Changing an antibody Fv against a nucleotidyl transferase domain protein

The target was a polymerase nucleotidyl transferase domain-containing protein from Pseudomonadota.

Target sequence: MYKGWPMIDLREKDRKAICALAASIFPKGAEIWAYGSRVKGTNHDTSDLDLVVRFPEQQSRAEGFSQLADFIEALRDSNIPIIVQVMAWHGIPEHFKTNIQSCYQVLWPVGSDDHG

Starting Fv, numbered sequentially along each chain: VH: EVQLVESGGGLVQPGGSLRLSCAASGFTFDIGLMNWVRQAPGKGLEWVGEILLGDVGSTTHYAESVKGRFTISRDDSKNSLYLQMNSLKTEDTAVYYCARENLVPPRGAPPEDYDFPWGQGTTVTVSS VL: DIVMTQTPLSLSVTPGQPASISCKSSQSLVGSYANMDLNWVLQKPGQSPQRLIYELSKRASGVPDRFSGSGSGTDFTLKISRVEAEDVGVYYCMQEGRPNTFGQGTKLEIK

The two are predicted to dock like this:
Amino acid sequence: MYKGWPMIDLREKDRKAICALAASIFPKGAEIWAYGSRVKGTNHDTSDLDLVVRFPEQQSRAEGFSQLADFIEALRDSNIPIIVQVMAWHGIPEHFKTNIQSCYQVLWPVGSDDHG
Amino acid sequence: EVQLVESGGGLVQPGGSLRLSCAASGFTFDIGLMNWVRQAPGKGLEWVGEILLGDVGSTTHYAESVKGRFTISRDDSKNSLYLQMNSLKTEDTAVYYCARENLVPPRGAPPEDYDFPWGQGTTVTVSS
Amino acid sequence: DIVMTQTPLSLSVTPGQPASISCKSSQSLVGSYANMDLNWVLQKPGQSPQRLIYELSKRASGVPDRFSGSGSGTDFTLKISRVEAEDVGVYYCMQEGRPNTFGQGTKLEIK
Repeated sequence: MYKGWPMIDLREKDRKAICALAASIFPKGAEIWAYGSRVKGTNHDTSDLDLVVRFPEQQSRAEGFSQLADFIEALRDSNIPIIVQVMAWHGIPEHFKTNIQSCYQVLWPVGSDDHG
Repeated sequence: EVQLVESGGGLVQPGGSLRLSCAASGFTFDIGLMNWVRQAPGKGLEWVGEILLGDVGSTTHYAESVKGRFTISRDDSKNSLYLQMNSLKTEDTAVYYCARENLVPPRGAPPEDYDFPWGQGTTVTVSS
Repeated sequence: DIVMTQTPLSLSVTPGQPASISCKSSQSLVGSYANMDLNWVLQKPGQSPQRLIYELSKRASGVPDRFSGSGSGTDFTLKISRVEAEDVGVYYCMQEGRPNTFGQGTKLEIK
């Protein structure tokens, strides 16, 4: 759904690219959250895009690490013109998780116009 | 190398339905953005809708003029994209094109990787 | 939706002379990184559309260097330094957004 778009200061073309890569790499039930300045509206043009991946509980850490590495490599190899910083949710300190939870947006998965 | 071929156009009465096909070759439907664009006789190009390949459950968006009447779907086994058009109006008369956008061309890729290939189009006429 | 407005809607040019087509957006296309995702599309008579310019000023594959795109904010221009007979057709500006939107088109003819 387009409601709340754009709540992330991010070029639409790049949002679509990130979502397409995520859907090809991460399992059903995973989510990507955006946080930081581009969500708070305090960013400038060269600010990083800050992402965290939340894996489903059944995902092994080895699989998750491999998928995260593949995602990071795909982003680096793309023509997205900003630095995209990606972390796994389970690998960050608890106080950082609390900060992210206070101000974030779900980047992926996204809503659709169809009910299918 | 990359080719898109639309088919399924024809003459249909207002209120009718029609399904268009877009057969793709030279790439697979694993990642990318596919669009439907139409052109009414003697008029300009109008975006109809998109499907974002690679999302869980495939993400679709439509122009307001067709929302609720048109549905985009895919069949990966046939490497094809479909446009189901219901409740057709005379204003839907147009040549319909499918088009692909490479969302993630490699950094420093040559200009041809940034191509936005279009099919040849298929004609839909909605008339009494 | 962002409305793209082209001027002129029709243009008749003597071969070898320059041509200029203007495109104006209803809101700024300066996006998150000072990028403008503006494209120019050419539809030659009897053919499917083809992209000429992407990302404001980059020429698509096989497009001669006599075509150039420029602009800022809401005002964009396609220039053809020396029009040739093969340049006839309808030129559209297009912004990539949600949704993508096209200008009305500019028909280029040879005098």

All structures and binding changes described here came from computational prediction, and none was measured.

Round 1 changed light-chain arginine 98 to tyrosine, which was computed to be unfavorable. The arginine, in CDR-L3, had formed a salt bridge with target Glu12 and rested against Tyr2 and Trp5. The variant could not be placed reliably, but losing that bridge probably cost more than relieving any repulsion from nearby target Arg15 gained.

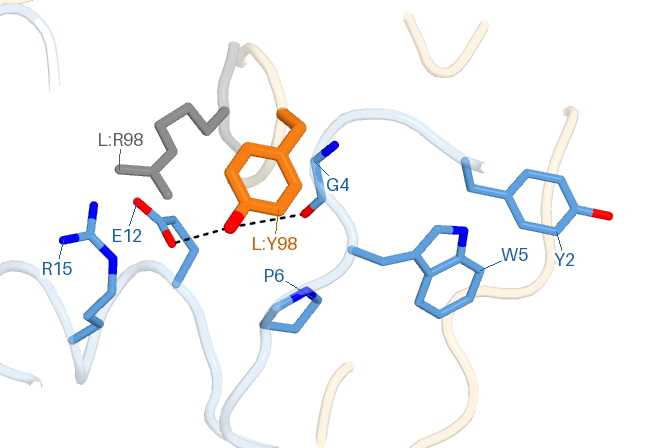
Light-chain arginine 98 (gray) to tyrosine (orange), with target Tyr2, Trp5, Glu12 and Arg15 (blue). The close-ups each come from a single predicted structure, whose polar contacts are dashed; the description keeps to bonds found in a majority of the models.

Round 2 paired heavy-chain aspartate 55 to proline with heavy-chain leucine 103 to lysine and was computed to be strongly unfavorable. Asp55 had only grazed target Ala23, whereas Leu103 in CDR-H3 had lain against the helical target residues Lys16 and Ala17. No dependable structure emerged. Charge repulsion from Lys16 and a loop constrained by proline were both plausible causes.

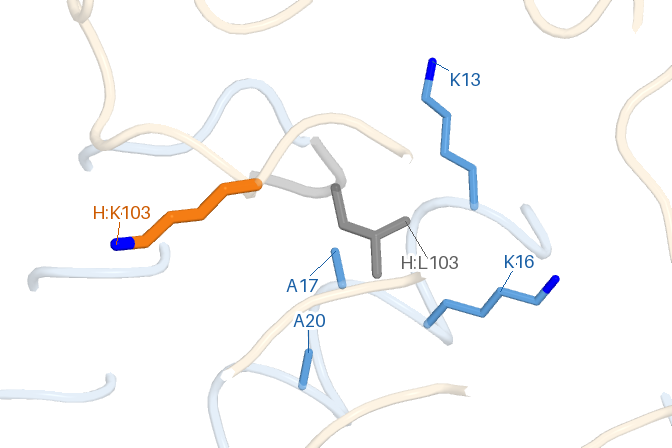
Heavy-chain leucine 103 to lysine, overlaid on the parent's pose beside target Lys13, Lys16 and Ala17.

In round 3, heavy-chain proline 105 to glutamine and light-chain glutamate 96 to glutamine were together computed to be unfavorable. Pro105 had packed against target Asn79 and shared a backbone hydrogen bond with it, while Glu96 had formed a salt bridge with target Lys13. The new arrangement was uncertain, and either a looser CDR-H3 or the missing charge could have been responsible.

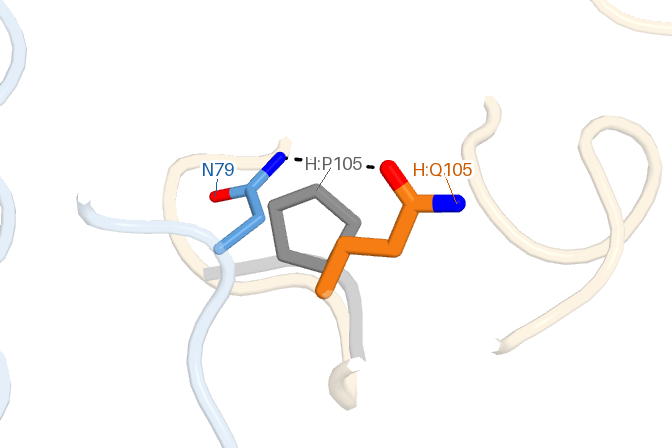
Heavy-chain proline 105 to glutamine beside target Asn79.

Round 4, heavy-chain valine 56 to phenylalanine, was computed to be roughly neutral. This CDR-H2 residue moved from target Trp108 to Lys28, and heavy-chain Asp55 came against target Ser24. The trade appeared even, and the starting design remained the parent.

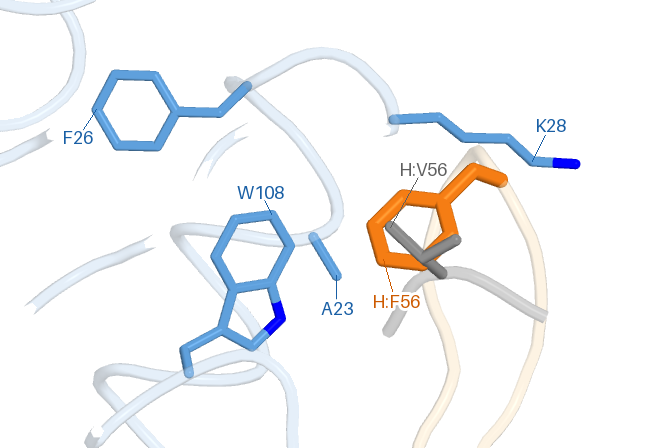
Heavy-chain valine 56 to phenylalanine near target Lys28 and Trp108, with the parent overlaid on the new pose.

Changing heavy-chain glycine 54 to valine in round 5 was computed to be unfavorable. The glycine had made only glancing contact with target Ala23, and the variant had no trustworthy placement. CDR-H2 may have needed glycine's small size or backbone freedom here.

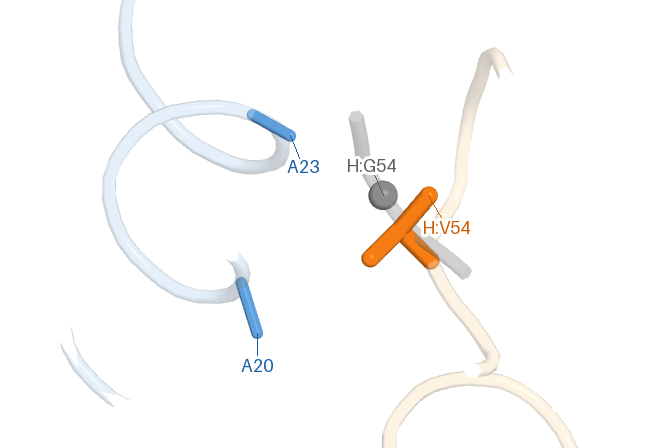
Heavy-chain glycine 54 to valine near target Ala20 and Ala23.

Round 6 combined heavy-chain leucine 53 to alanine with light-chain serine 32 to glutamine, and the pair was computed to be unfavorable. Leu53 had scarcely reached target Ala20, but Ser32 in CDR-L1 had hydrogen-bonded to target Asp9 and the backbone of Leu10 and Arg11. Glutamine may have been too long to keep those bonds, although the structure was uncertain and the alanine could also have mattered.

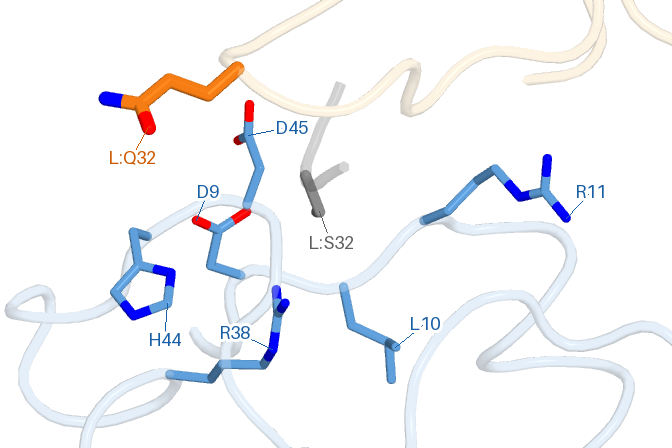
Light-chain serine 32 to glutamine, overlaid on the parent's pose near target Asp9, Leu10 and Arg11.

Round 7 made heavy-chain glycine 54 to glutamine and light-chain serine 32 to leucine, a combination computed to be strongly unfavorable. It gave no reliable complex. Leucine had no hydroxyl to offer the target's Asp9 to Arg11 loop, and replacing the glycine near target Ala23 may have added a second penalty.

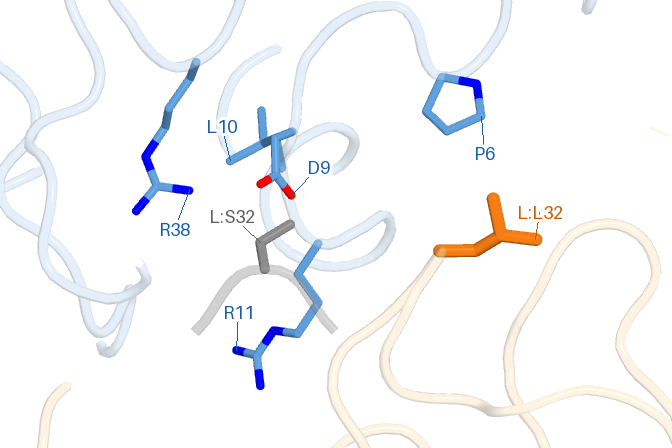
Light-chain serine 32 to leucine, overlaid on the parent's pose near target Asp9, Leu10 and Arg11.

Heavy-chain valine 56 to leucine plus heavy-chain proline 105 to isoleucine, in round 8, was computed to be unfavorable. The old residues had contacted target Trp108 and Asn79 respectively, and the new ones could not be located with confidence. Since position 56 had tolerated phenylalanine, the loss of proline's rigid ring was the likelier cause, though it was never tested alone.

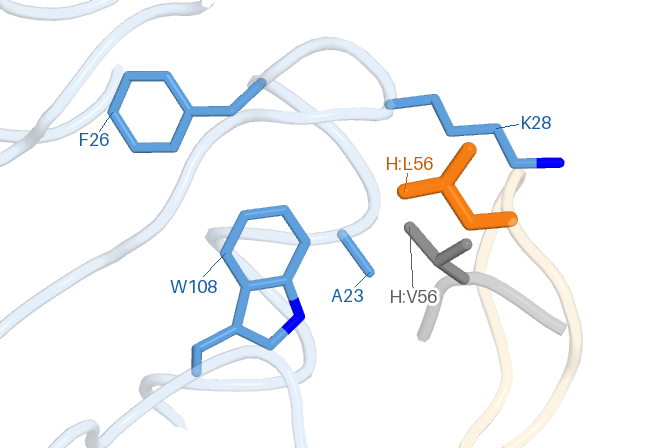
Heavy-chain valine 56 to leucine near target Ala23, Lys28 and Trp108.

In round 9, light-chain serine 32 to threonine and light-chain aspartate 37 to isoleucine were computed to be strongly unfavorable as a pair. Isoleucine could not replace Asp37's salt bridge to target Lys13, and threonine's extra methyl may have crowded the target loop around Asp9. Without a dependable structure, the two effects stayed speculative. The starting design was still the parent.

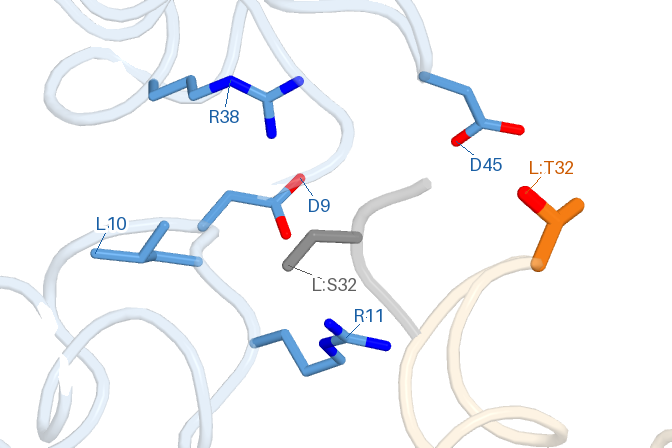
Light-chain serine 32 to threonine, overlaid on the parent's pose near target Asp9, Arg11 and Asp45.

Round 10 changed heavy-chain aspartate 55 to serine, which was computed to be favorable. Where aspartate had merely brushed target Ala23, serine sat against Ser24 and made hydrogen bonds involving both residues' backbones. Heavy-chain Leu52 and Lys67 gained packing against target Ala20 and Asp113 respectively, while heavy-chain Val56 left target Trp108. A small, neutral side chain probably approached this helix more easily than a carboxylate, which is costly to strip of water. This variant became the parent.

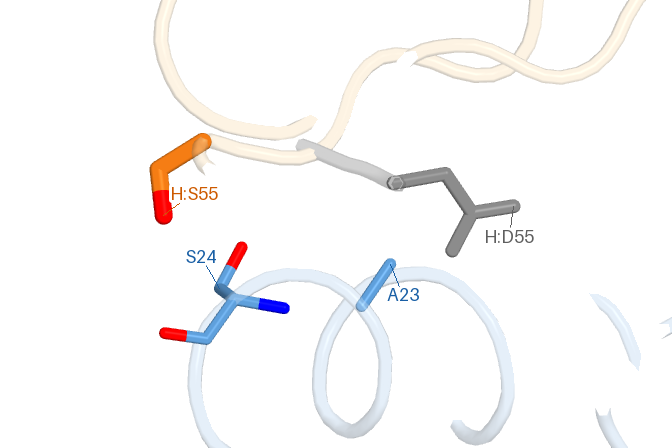
Heavy-chain aspartate 55 to serine beside target Ala23 and Ser24, with the earlier binder overlaid on the new pose.

Round 11 combined heavy-chain serine 55 to aspartate with heavy-chain proline 110 to serine and was computed to be unfavorable. Aspartate still touched target Ser24 but exchanged the hydrogen bonds there for a backbone bond to Ala23. Heavy-chain position 110 made no consistent contact in either form, although heavy-chain Arg107 lost its hold on target Ser78. The result fitted a preference for serine at 55, with a possible indirect cost in CDR-H3.

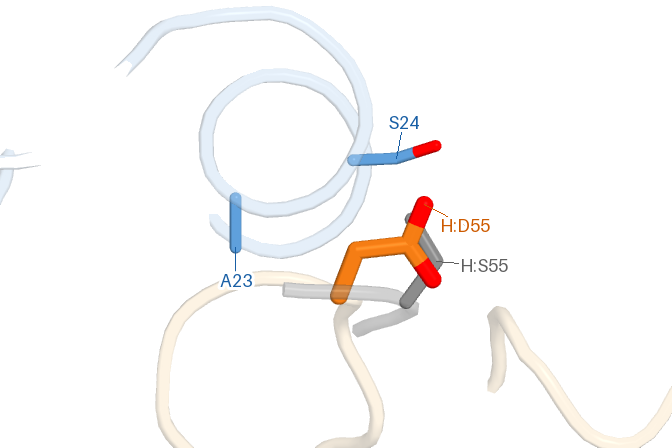
Heavy-chain serine 55 to aspartate beside target Ala23 and Ser24.

For round 12, light-chain tyrosine 33 to leucine with light-chain aspartate 37 to alanine was computed to be unfavorable. Tyr33 had nestled among target Leu10, Arg11, Pro81 and Ile82 and hydrogen-bonded to Asp14, whereas leucine only skimmed that site. Asp37, which in this parent formed a salt bridge with target Arg11, gave way to an alanine with no lasting contact. Heavy-chain Pro105 also lost its backbone bond to target Asn79. New packing by light-chain Val30 and Ser32, on target Trp5 and Asp45, apparently did not compensate.

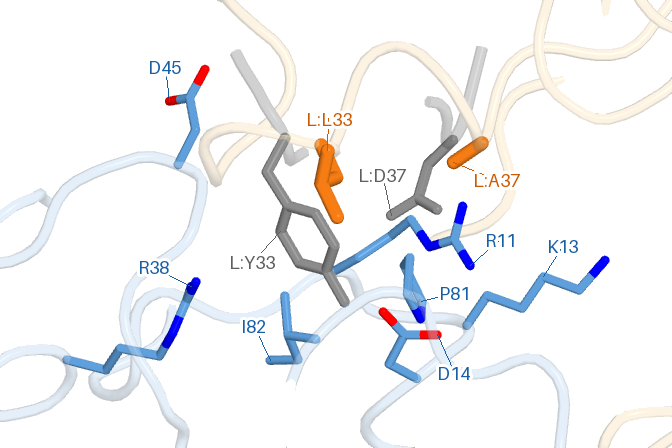
Light-chain tyrosine 33 to leucine and aspartate 37 to alanine, with target Arg11, Asp14, Pro81 and Ile82.

Round 13 tried light-chain aspartate 37 to glutamate and light-chain arginine 98 to tryptophan, and the result was computed to be strongly unfavorable. The parent's residues had formed salt bridges with target Arg11 and Glu12 respectively, and the variant could not be modelled confidently. Tryptophan removed one charge partner, while the longer glutamate may have misplaced the other.

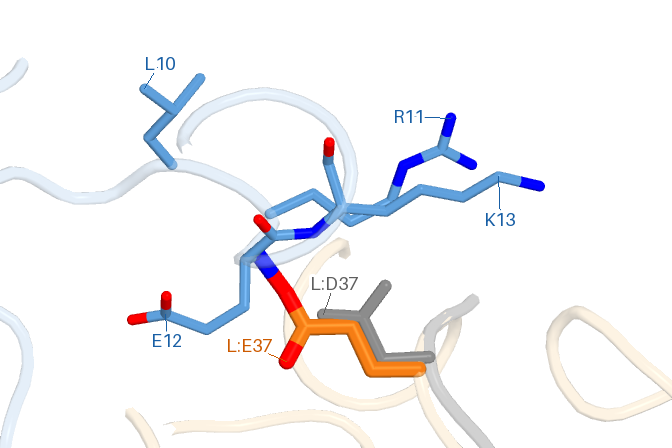
Light-chain aspartate 37 to glutamate near target Arg11, Glu12 and Lys13.

Heavy-chain leucine 33 to valine and light-chain arginine 98 to glycine, in round 14, were computed to be strongly unfavorable. Leu33 in CDR-H1 had only lightly touched target Lys16, while Arg98 had paired with target Glu12 and lain along Arg15. The new geometry was unclear, but this was the third different replacement of Arg98 to appear in a poorer design, suggesting that its salt bridge mattered.

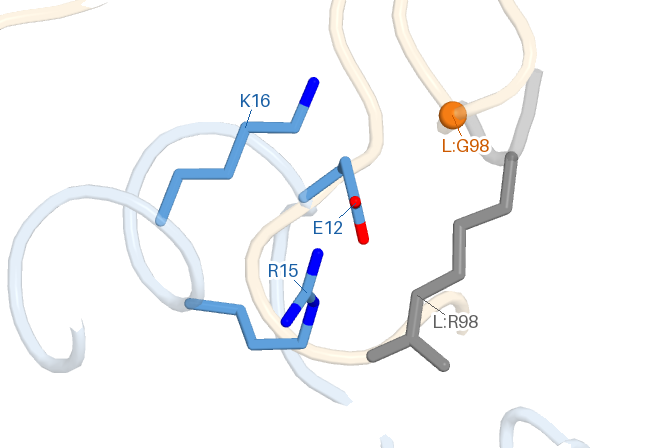
Light-chain arginine 98 to glycine, overlaid on the parent's pose near target Glu12, Arg15 and Lys16.

Round 15 changed heavy-chain glycine 57 to tyrosine and was computed to be unfavorable. The glycine had hardly met target Ala23, whereas the ring packed against target Lys28 and Trp108, so the contacts did not explain the result. The round 10 design remained the parent.

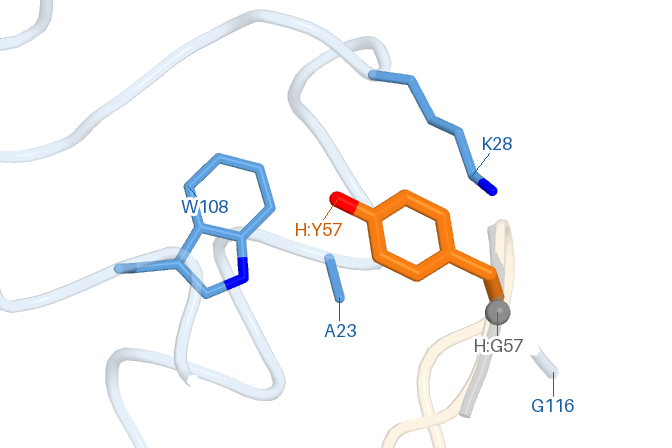
Heavy-chain glycine 57 to tyrosine near target Ala23, Lys28 and Trp108.

Round 16 combined heavy-chain glycine 57 to tyrosine with light-chain valine 30 to phenylalanine, and the pair was computed to be favorable. Tyr57 lay against target Ala23, Lys28 and Trp108, and Phe30 reached target Tyr2, where valine had had no stable partner. Elsewhere in the light chain, Gln27 met target Tyr2, Ala34 met target Pro81, and the Asn35 backbone hydrogen-bonded to target Arg11. Comparison with round 15 showed that Phe30 helped when Tyr57 was present, perhaps by seating CDR-L1 more fully. Both changes passed into the parent.

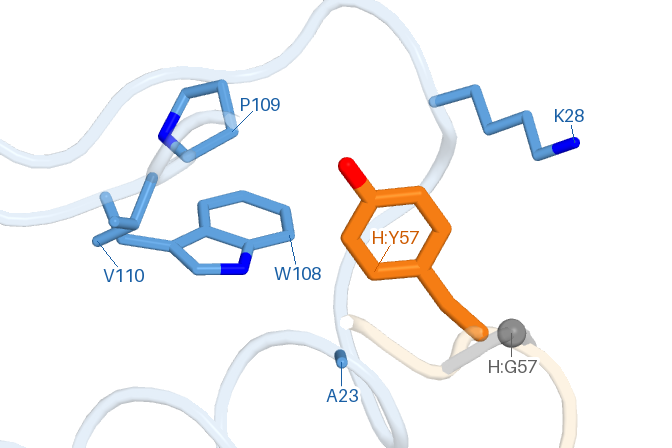
Heavy-chain glycine 57 to tyrosine with target Ala23, Lys28, Trp108 and Val110.

In round 17, heavy-chain valine 56 to phenylalanine together with light-chain leucine 29 to arginine was computed to be favorable. Val56 had just brushed target Ala23, but phenylalanine covered Ala23, Ser24 and Ile25 and made a backbone hydrogen bond with Ala23. Heavy-chain Ser55 added a hydrogen bond to target Ser24. Arg29 faintly touched target Trp5 and Glu12, where leucine had made no steady contact. Light-chain Phe30 gained target Asp9, while the light-chain Gln27 and Ala34 contacts disappeared, as did light-chain Tyr33's bond to the target Arg11 backbone. The altered neighbors at 55 and 57 may have let Phe56 fit differently than in round 4, but its contribution could not be separated from Arg29's. Both changes were kept.

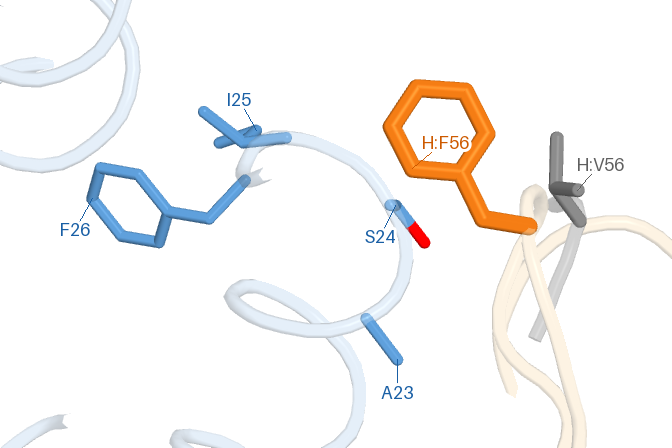
Heavy-chain valine 56 to phenylalanine beside target Ala23, Ser24 and Ile25.

The round 17 design was the best overall, carrying heavy-chain Ser55, Phe56 and Tyr57 and light-chain Arg29 and Phe30. Relative to the start it was computed to be strongly favorable, with moderate confidence in the predicted interface.

Final Fv: VH: EVQLVESGGGLVQPGGSLRLSCAASGFTFDIGLMNWVRQAPGKGLEWVGEILLGSFYSTTHYAESVKGRFTISRDDSKNSLYLQMNSLKTEDTAVYYCARENLVPPRGAPPEDYDFPWGQGTTVTVSS VL: DIVMTQTPLSLSVTPGQPASISCKSSQSRFGSYANMDLNWVLQKPGQSPQRLIYELSKRASGVPDRFSGSGSGTDFTLKISRVEAEDVGVYYCMQEGRPNTFGQGTKLEIK

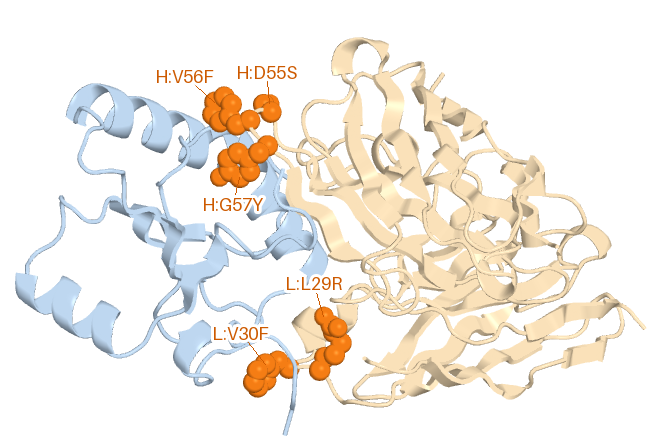
The final complex, with the target in pale blue, the binder in pale orange and side chains that differ from the start as orange spheres.

Taken together, the predictions favored uncharged contacts along the target helix from Ala17 to Ile25. Heavy-chain Ile31, Leu52, Leu103 and Val104 supplied aliphatic packing, and a small hydrogen-bonding residue suited heavy-chain position 55. Aromatic rings at heavy-chain 56 and 57 featured in improvements only alongside light-chain changes, including an aromatic at 30. Heavy-chain Thr60, Tyr62 and Lys67 held the target's Ser112 to Asp114 stretch through polar contacts, though they were never varied.

Around the target's charged Arg11 to Lys16 segment, the predictions favored complementary side chains: light-chain Arg98 for target Glu12, and acids at light-chain 37, 55 and 96 and heavy-chain 50 and 101 for target Arg11, Lys13 and Lys16. They also favored keeping the small hydroxyl of light-chain Ser32 and the hydrogen-bonding ring of light-chain Tyr33, both of which met target Asp45 in the final model. They argued against removing those charge partners, enlarging light-chain Ser32, placing a positive charge at heavy-chain 103, or replacing heavy-chain Gly54 or Pro105. Of these cautions, only the ones for Arg98 and Gly54 were backed by a change tested alone.